Designing a minibinder against a DUF6508 protein

The target was a DUF6508 domain-containing protein from Actinomycetes, and the sequence used may represent one domain of it.

Target sequence: MDAIPLIAAGIELLESGYVVEWTPSRETASGTITMPYPRYDSRLLEALSSASQLVGTDFDYVSHVDEVAGLNVKEMSRANLSTFLTWVQRSERFCDGAIDGFVQDGRVLQALRRAIELGSNAGARPMS

The site was mostly helical. It comprised Y61, V62, V65, D66 and A69 in one stretch, W87 and R90 through F94 in another, and A98 and F102 further along, with M35, C95 and D96 in loops. The binder was a helical protein of 87 residues.

Starting binder: NESKSEKKEEIEYLIEFIQYFERYIEKNVKDDRERYRLSRFASRFDIDIEEEDSEDVLEYELKEFLVFLSYHNPRAFEYFRAFLSSR

The predicted pose of the binder on its target:
Amino acid sequence: MDAIPLIAAGIELLESGYVVEWTPSRETASGTITMPYPRYDSRLLEALSSASQLVGTDFDYVSHVDEVAGLNVKEMSRANLSTFLTWVQRSERFCDGAIDGFVQDGRVLQALRRAIELGSNAGARPMS
Amino acid sequence: NESKSEKKEEIEYLIEFIQYFERYIEKNVKDDRERYRLSRFASRFDIDIEEEDSEDVLEYELKEFLVFLSYHNPRAFEYFRAFLSSR
Repeated sequence: MDAIPLIAAGIELLESGYVVEWTPSRETASGTITMPYPRYDSRLLEALSSASQLVGTDFDYVSHVDEVAGLNVKEMSRANLSTFLTWVQRSERFCDGAIDGFVQDGRVLQALRRAIELGSNAGARPMS
Repeated sequence: NESKSEKKEEIEYLIEFIQYFERYIEKNVKDDRERYRLSRFASRFDIDIEEEDSEDVLEYELKEFLVFLSYHNPRAFEYFRAFLSSR
């Protein structure tokens, strides 16, 4: 399976103006609210997974999130990007819609573009 | 150096934390969406305690949750950090 075409498909999806669909919230007779949750397009999820496959997964991302949270995604190193992508995807475990937050602020699109740049051109800067 | 007695005490501490956390959610988290999400973590963590016998895995999952809280619910983060530090 080739990661770059899958990442590119996610980029095309986002560039087309994709908006994450959410199930509606409904109030029950007891006042309990059924929770909205996101229905992510599989192309978005596959692009994120493929980007992590291409640049790596940071299995210790919890120690590195503070380093990447304020960085300009377009200029992230491979290590920074692996941390960022891991953080984005793992955040969904704790909050339905966490990924949508990163989509809406534009950082998912930037991260997918950066992943292709780093994966296609190892010479962007010296690799040690 | 872990002993069976020390590991058992750590598991009991994590169970106590989950019970405390569930009570906190019920009484203090007013937003229904936030309450639901935190309750799902508590339920998942409780299952992981029953299925996982590795303290390291459970501790890492708790650290992940605390990182999430620090960016998405700083008030809850501060409250629970003080509790975890005192234990």

All structures and binding outcomes here came from computation, and none was measured at the bench. Each trial altered the best design so far, called the template. Substitutions always refer to the binder. The first template was the starting sequence, which could not be placed reliably on the target.

Trial 1, E64Y, was predicted to be harmful. It exchanged an acid on binder helix 3 for a large aromatic residue. Neither version had a dependable position on the target, so no contact could explain the difference.

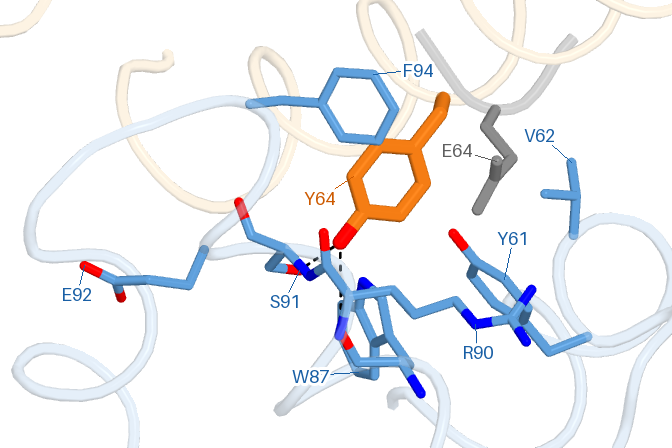
E64Y near target Y61, V62, R90 and F94, with the old side chain gray, the new one orange and target residues blue. Only one of the repeated predictions is pictured each time, with dashes for its possible hydrogen bonds; a bond that most other predictions lack is treated as absent in the text.

In trial 2, F68Y ranked lower than the template. It added a hydroxyl to a ring one turn further along helix 3, and the binder's placement remained uncertain.

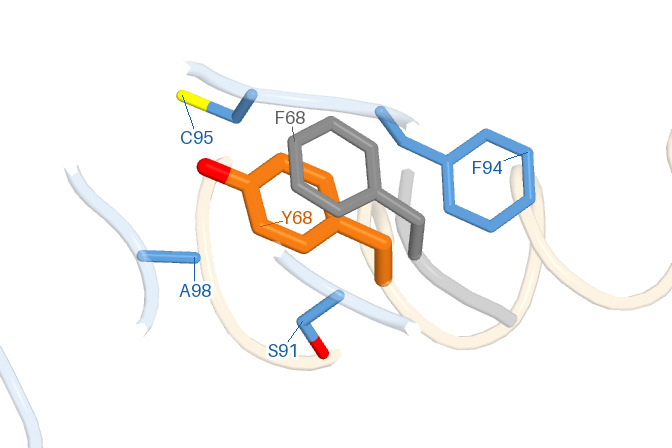
F68Y with target S91, F94, C95 and A98.

Trial 3 put isoleucine at the same position, and F68I was expected to enhance affinity. The binder now took up a defined position, with I68 resting against target S91 and F94. A compact, branched side chain probably fitted there more easily than either aromatic ring. This design became the template.

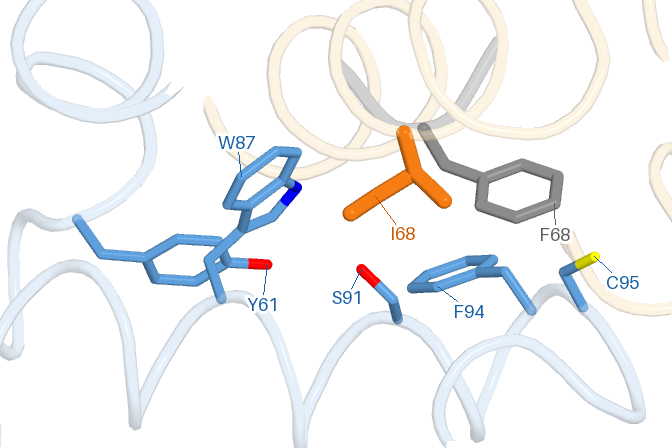
F68I with target Y61, W87, S91, F94 and C95.

Trial 4 combined R44K and H72Q, and the design was predicted to bind more tightly. On helix 2, K44 did what the arginine had done, lying against target F94, hydrogen bonding to the backbone of R93 and forming a salt bridge with D96. On helix 3, H72 had hydrogen bonded to target S91 and touched S91, C95 and F102, whereas Q72 touched only C95. The contacts did not explain the gain, and neither substitution could be credited alone. Both were carried forward.

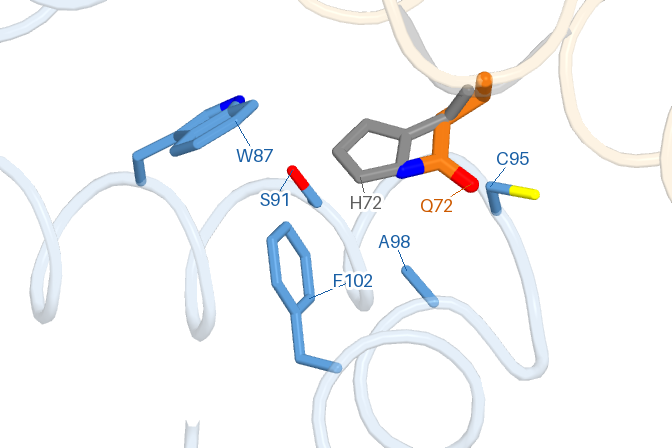
H72Q with target S91, C95, A98 and F102.

In trial 5, E64A with Y71W was predicted to diminish binding greatly. In the template, binder E64 hydrogen bonded to target Y61, lay against Y61, V62 and F94, and formed a salt bridge with R90. Binder Y71 covered target V65, A69 and W87 and hydrogen bonded to D66. The variant lacked both the carboxylate and the hydroxyl and could no longer be placed reliably, though either change might have been responsible.

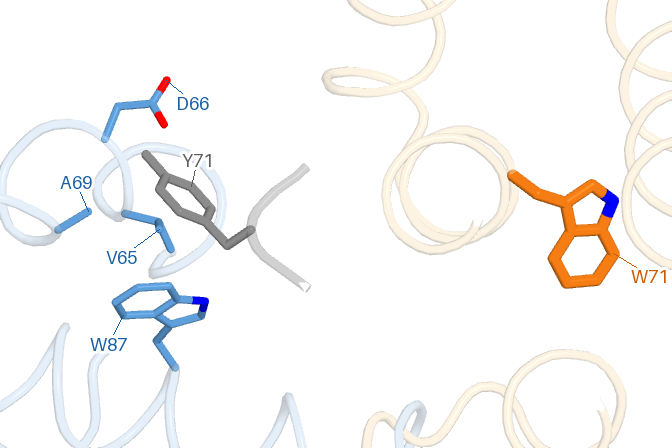
Y71W, laid onto the earlier design's pose, with target V65, D66, A69 and W87.

The pairing of F41M and E64D in trial 6 was predicted to be harmless, ranking about level with the template. M41, on helix 2, kept the phenylalanine's contact with target F94 but not with C95. The shorter D64 retained its bonds to target Y61 and R90 but lost V62. Meanwhile binder V67 reached target Y61, and binder I68 reached R90. Gains and losses may have cancelled, and the template was unchanged.

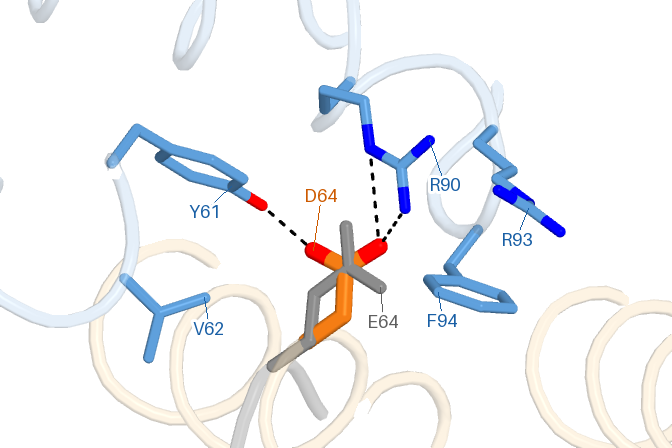
E64D with target Y61, V62, R90, R93 and F94.

Trial 7, Y71Q, was expected to reduce affinity. Glutamine still touched target W87 but gave up V65, A69 and the hydrogen bond to D66. The tyrosine evidently served two purposes, its ring covering a nonpolar patch while its hydroxyl reached a neighboring acid.

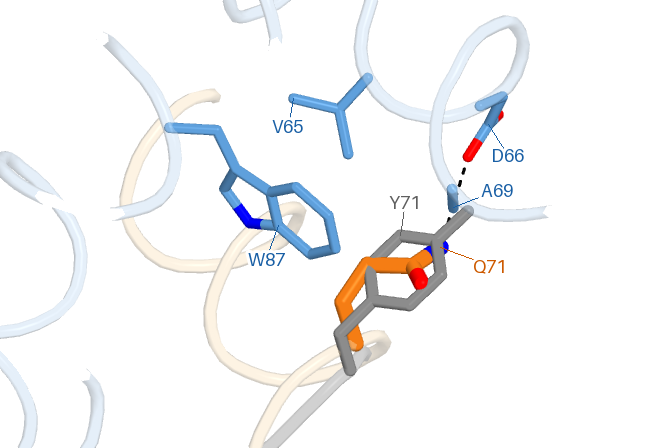
Y71Q with target V65, D66, A69 and W87.

With E64K and Y71D in trial 8, the design ranked far lower. No dependable complex remained. Lysine would have put a positive charge beside target R90, and aspartate a negative charge near target D66 in place of the ring. Repulsion was plausible at both positions, but the two effects could not be separated.

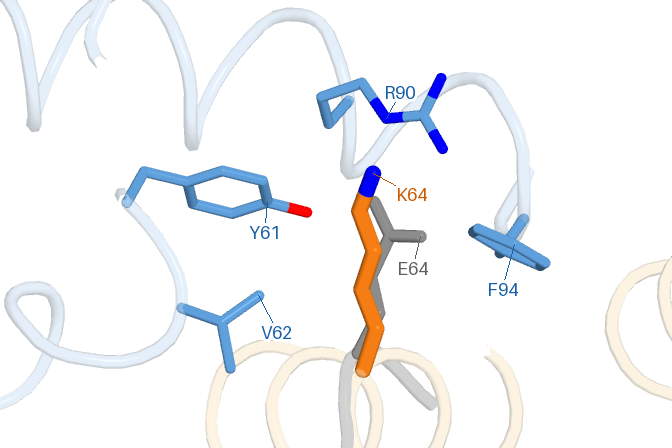
E64K, laid onto the earlier design's pose, with target Y61, V62, R90 and F94.

Trial 9 introduced R40H and I68V, which left predicted binding about the same. H40, on helix 2, lost the arginine's salt bridge to target D96, while a new one appeared between binder E61 and target R93. V68 met target S91 and F94 just as isoleucine had, consistent with a preference for branched aliphatic residues there. Neither substitution was kept.

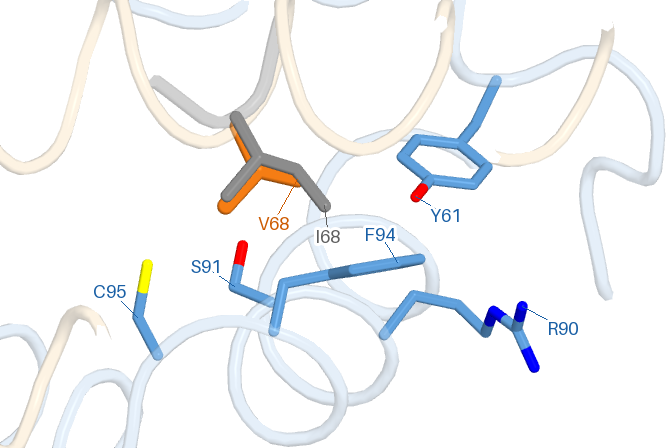
I68V with target Y61, R90, S91, F94 and C95.

Trial 10 tested E64D alone, and it was predicted to be harmful. The glutamate's contacts with target Y61, V62, R90 and F94 gave way to an uncertain placement. Aspartate has the same charge but is one methylene shorter, so reach probably mattered. The level result of trial 6 now suggested that F41M had offset a cost.

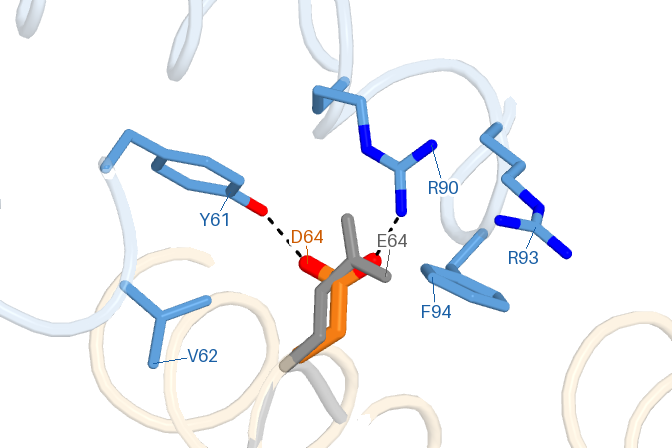
E64D with target Y61, V62, R90, R93 and F94.

In trial 11, the design with E64A alone was predicted to bind far more weakly. Alanine could supply neither the hydrogen bond to target Y61 nor the salt bridge to R90, and the binder again lacked a settled position. This substitution was enough to produce a loss like that of trial 5, which therefore said little about tryptophan at position 71.

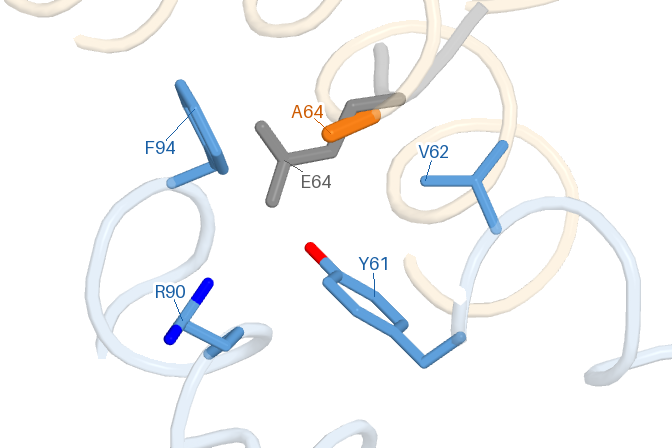
E64A with target Y61, V62, R90 and F94.

R37K, in trial 12, was predicted to be harmless. The exchange preserved a positive charge on helix 2, and neither residue made lasting contact with the target. With no gain, the template stood.

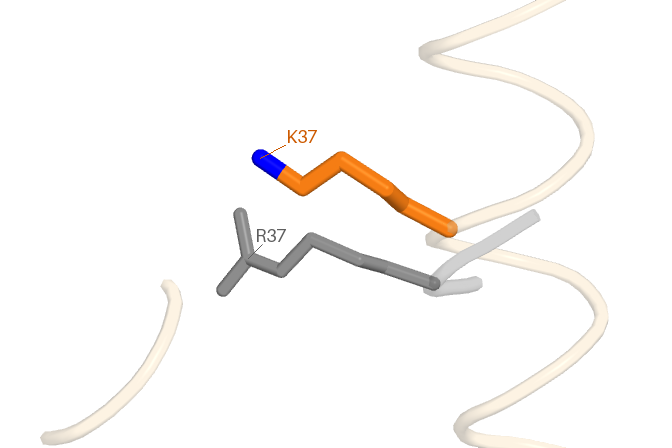
R37K, with the old binder laid onto the new pose and no target residue close enough to be drawn.

Trial 13 joined R37K to F41M, and together they were predicted to boost binding. K37 still made no steady contact. F41 had touched target F94 and C95, whereas M41 touched only C95, and binder Q72 gained a contact with target A98. Since R37K alone had changed little, methionine was the likelier cause, perhaps because its flexible chain let the helices settle more comfortably. Both substitutions entered the template.

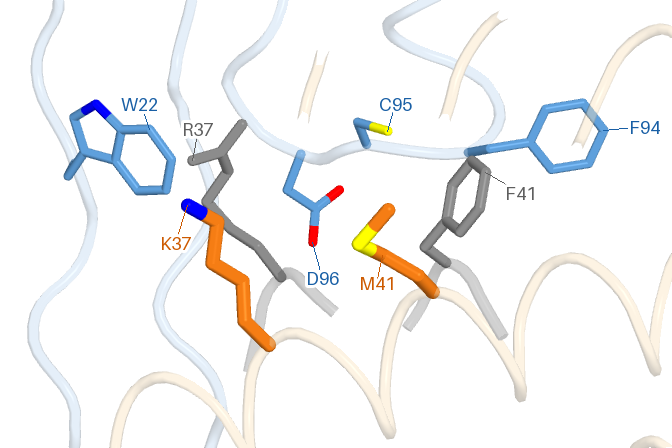
F41M and R37K, with target W22, F94, C95 and D96.

In trial 14, Y60Q with E64D ranked lower. Binder Y60, on helix 3, had leaned on target V62, which glutamine only grazed. D64 kept its bonds to target Y61 and R90 but lost V62 and F94. A salt bridge between binder E61 and target R93 appeared, but apparently did not make up for the thinner nonpolar contact.

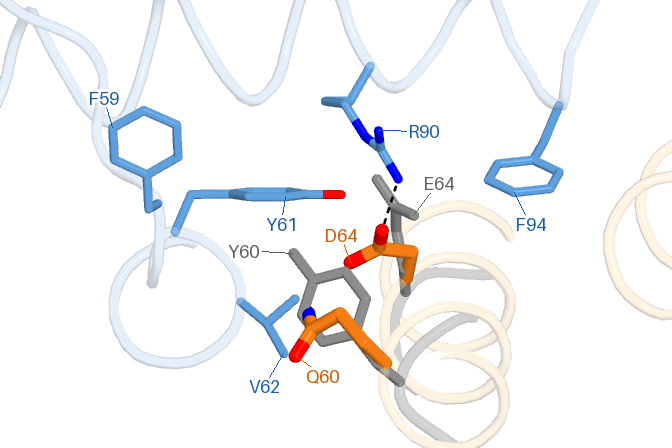
E64D and Y60Q, with target F59, Y61, V62, R90 and F94.

Trial 15 paired E64D with R81A and was expected to reduce affinity. Position 81, on helix 4, had no steady target contact before or after. D64 bridged to both target R90 and R93, and binder E61 also paired with R93, yet D64 again lost V62 and F94. Extra charge pairs seemed a poor exchange for the glutamate's packing, although R81A might also have contributed.

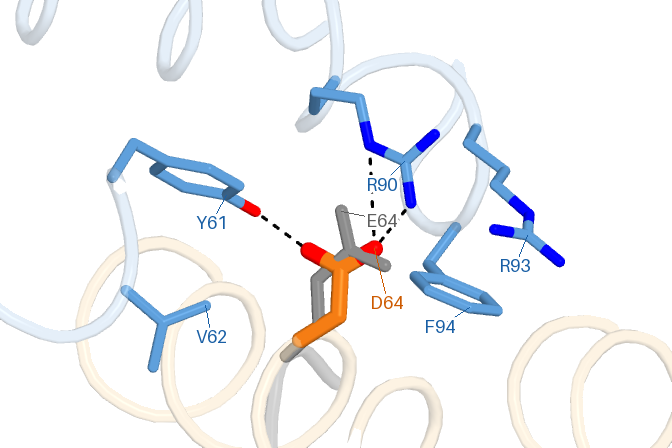
E64D with target Y61, V62, R90, R93 and F94.

The design carrying R33K and Y71Q in trial 16 was predicted to bind more weakly. Position 33, on helix 2, stayed clear of the target with either residue. Q71 again kept only target W87, losing V65, A69 and the hydrogen bond to D66. The agreement with trial 7 pointed to the missing tyrosine.

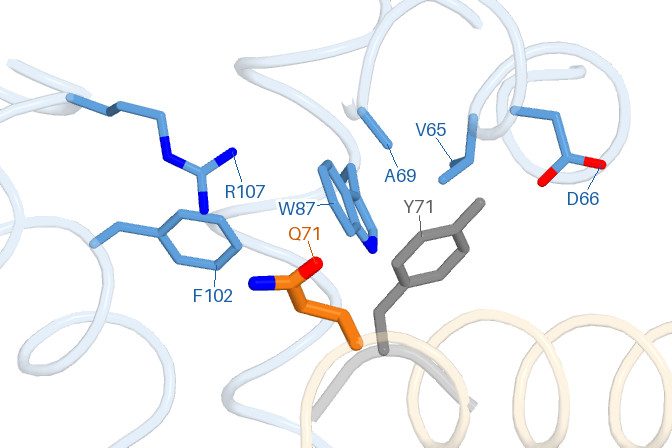
Y71Q with target V65, D66, A69 and W87.

Trial 17 combined Y60Q with F80V, and the pair was predicted to boost binding greatly. Q60 gave up the tyrosine's contact with target V62, and position 80, on helix 4, made no steady contact in either form. The gains lay elsewhere: binder M41 reached target F94, and binder E61 and E64 both formed salt bridges with target R93. Removing two bulky rings may have let the helices seat differently, but neither substitution was tested alone. Unlike in trial 14, Y60Q was accompanied by an intact E64. This design became the template.

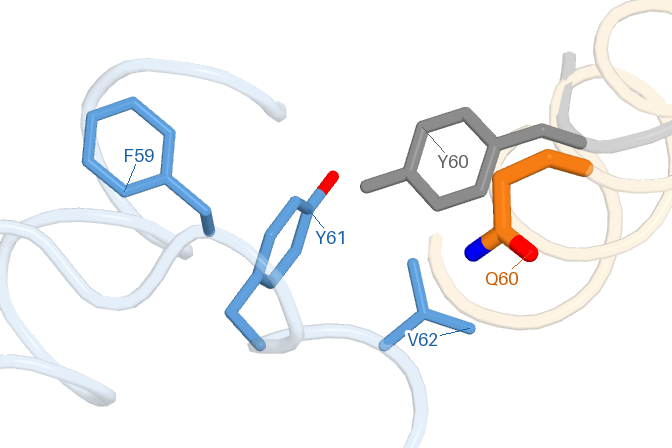
Y60Q with target F59, Y61 and V62.

In trial 18, E64D with L69I was predicted to be very harmful. D64 held target Y61 and R93 but lost R90, V62 and F94. I69, on helix 3, just brushed target C95, where leucine had made no steady contact. Binder M41 and D48 also drew away from target F94. The loss of several contacts around that ring probably mattered, though it could not be assigned to one substitution.

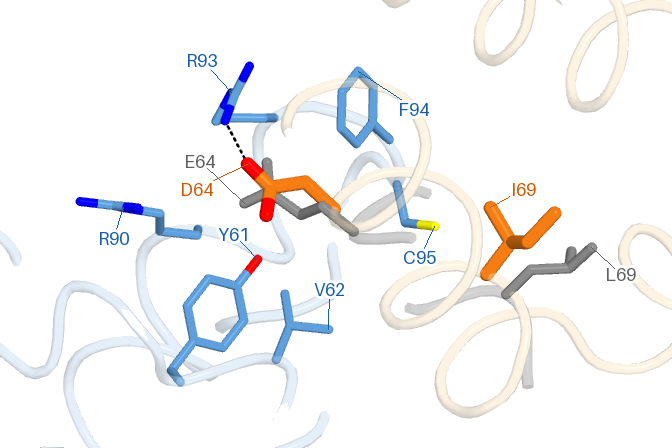
E64D and L69I, with target Y61, V62, R90, R93, F94 and C95.

The best design was therefore that of trial 17, carrying R37K, F41M, R44K, Y60Q, F68I, H72Q and F80V. It ranked far higher than the start, and its interface was predicted with confidence.

Final binder: NESKSEKKEEIEYLIEFIQYFERYIEKNVKDDRERYKLSRMASKFDIDIEEEDSEDVLEQELKEFLVILSYQNPRAFEYVRAFLSSR

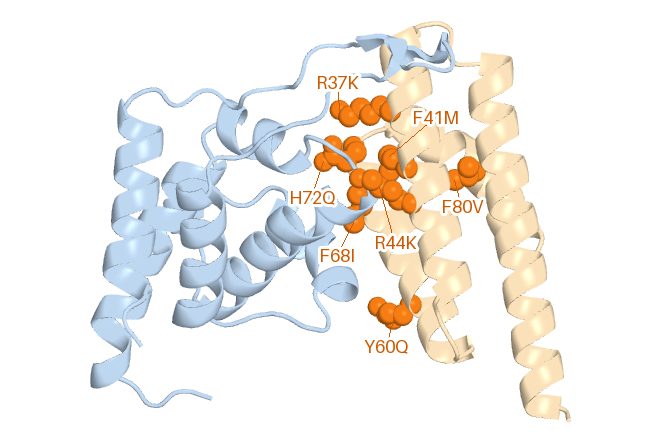
The final complex, with the target pale blue, the binder pale orange and side chains that differ from the start as orange spheres.

The predictions favored a binder that surrounded target F94 using helices 2 and 3, through M41, K44, F45, D48, E64, F65 and I68. Around this center, binder R40 and K44 paired with target D96, while binder D48, E61 and E64 paired with target R93. Further contacts joined binder Y36 to target M35, V67 to target V62 and V65, and Q72 to target C95.

The clearest preferences were for glutamate at 64, long enough to pack while bonding to target Y61 and R90, and tyrosine at 71, spanning target V65, A69 and W87 and bonding to D66. Position 68 favored a compact, branched residue, and position 41 probably a flexible nonpolar one. Q60 and V80 were favored as a pair, though neither held steady contact with the target. The predictions argued against an aromatic ring at 68, glutamine at 71, and shortening or removing the acid at 64, even when new salt bridges formed nearby.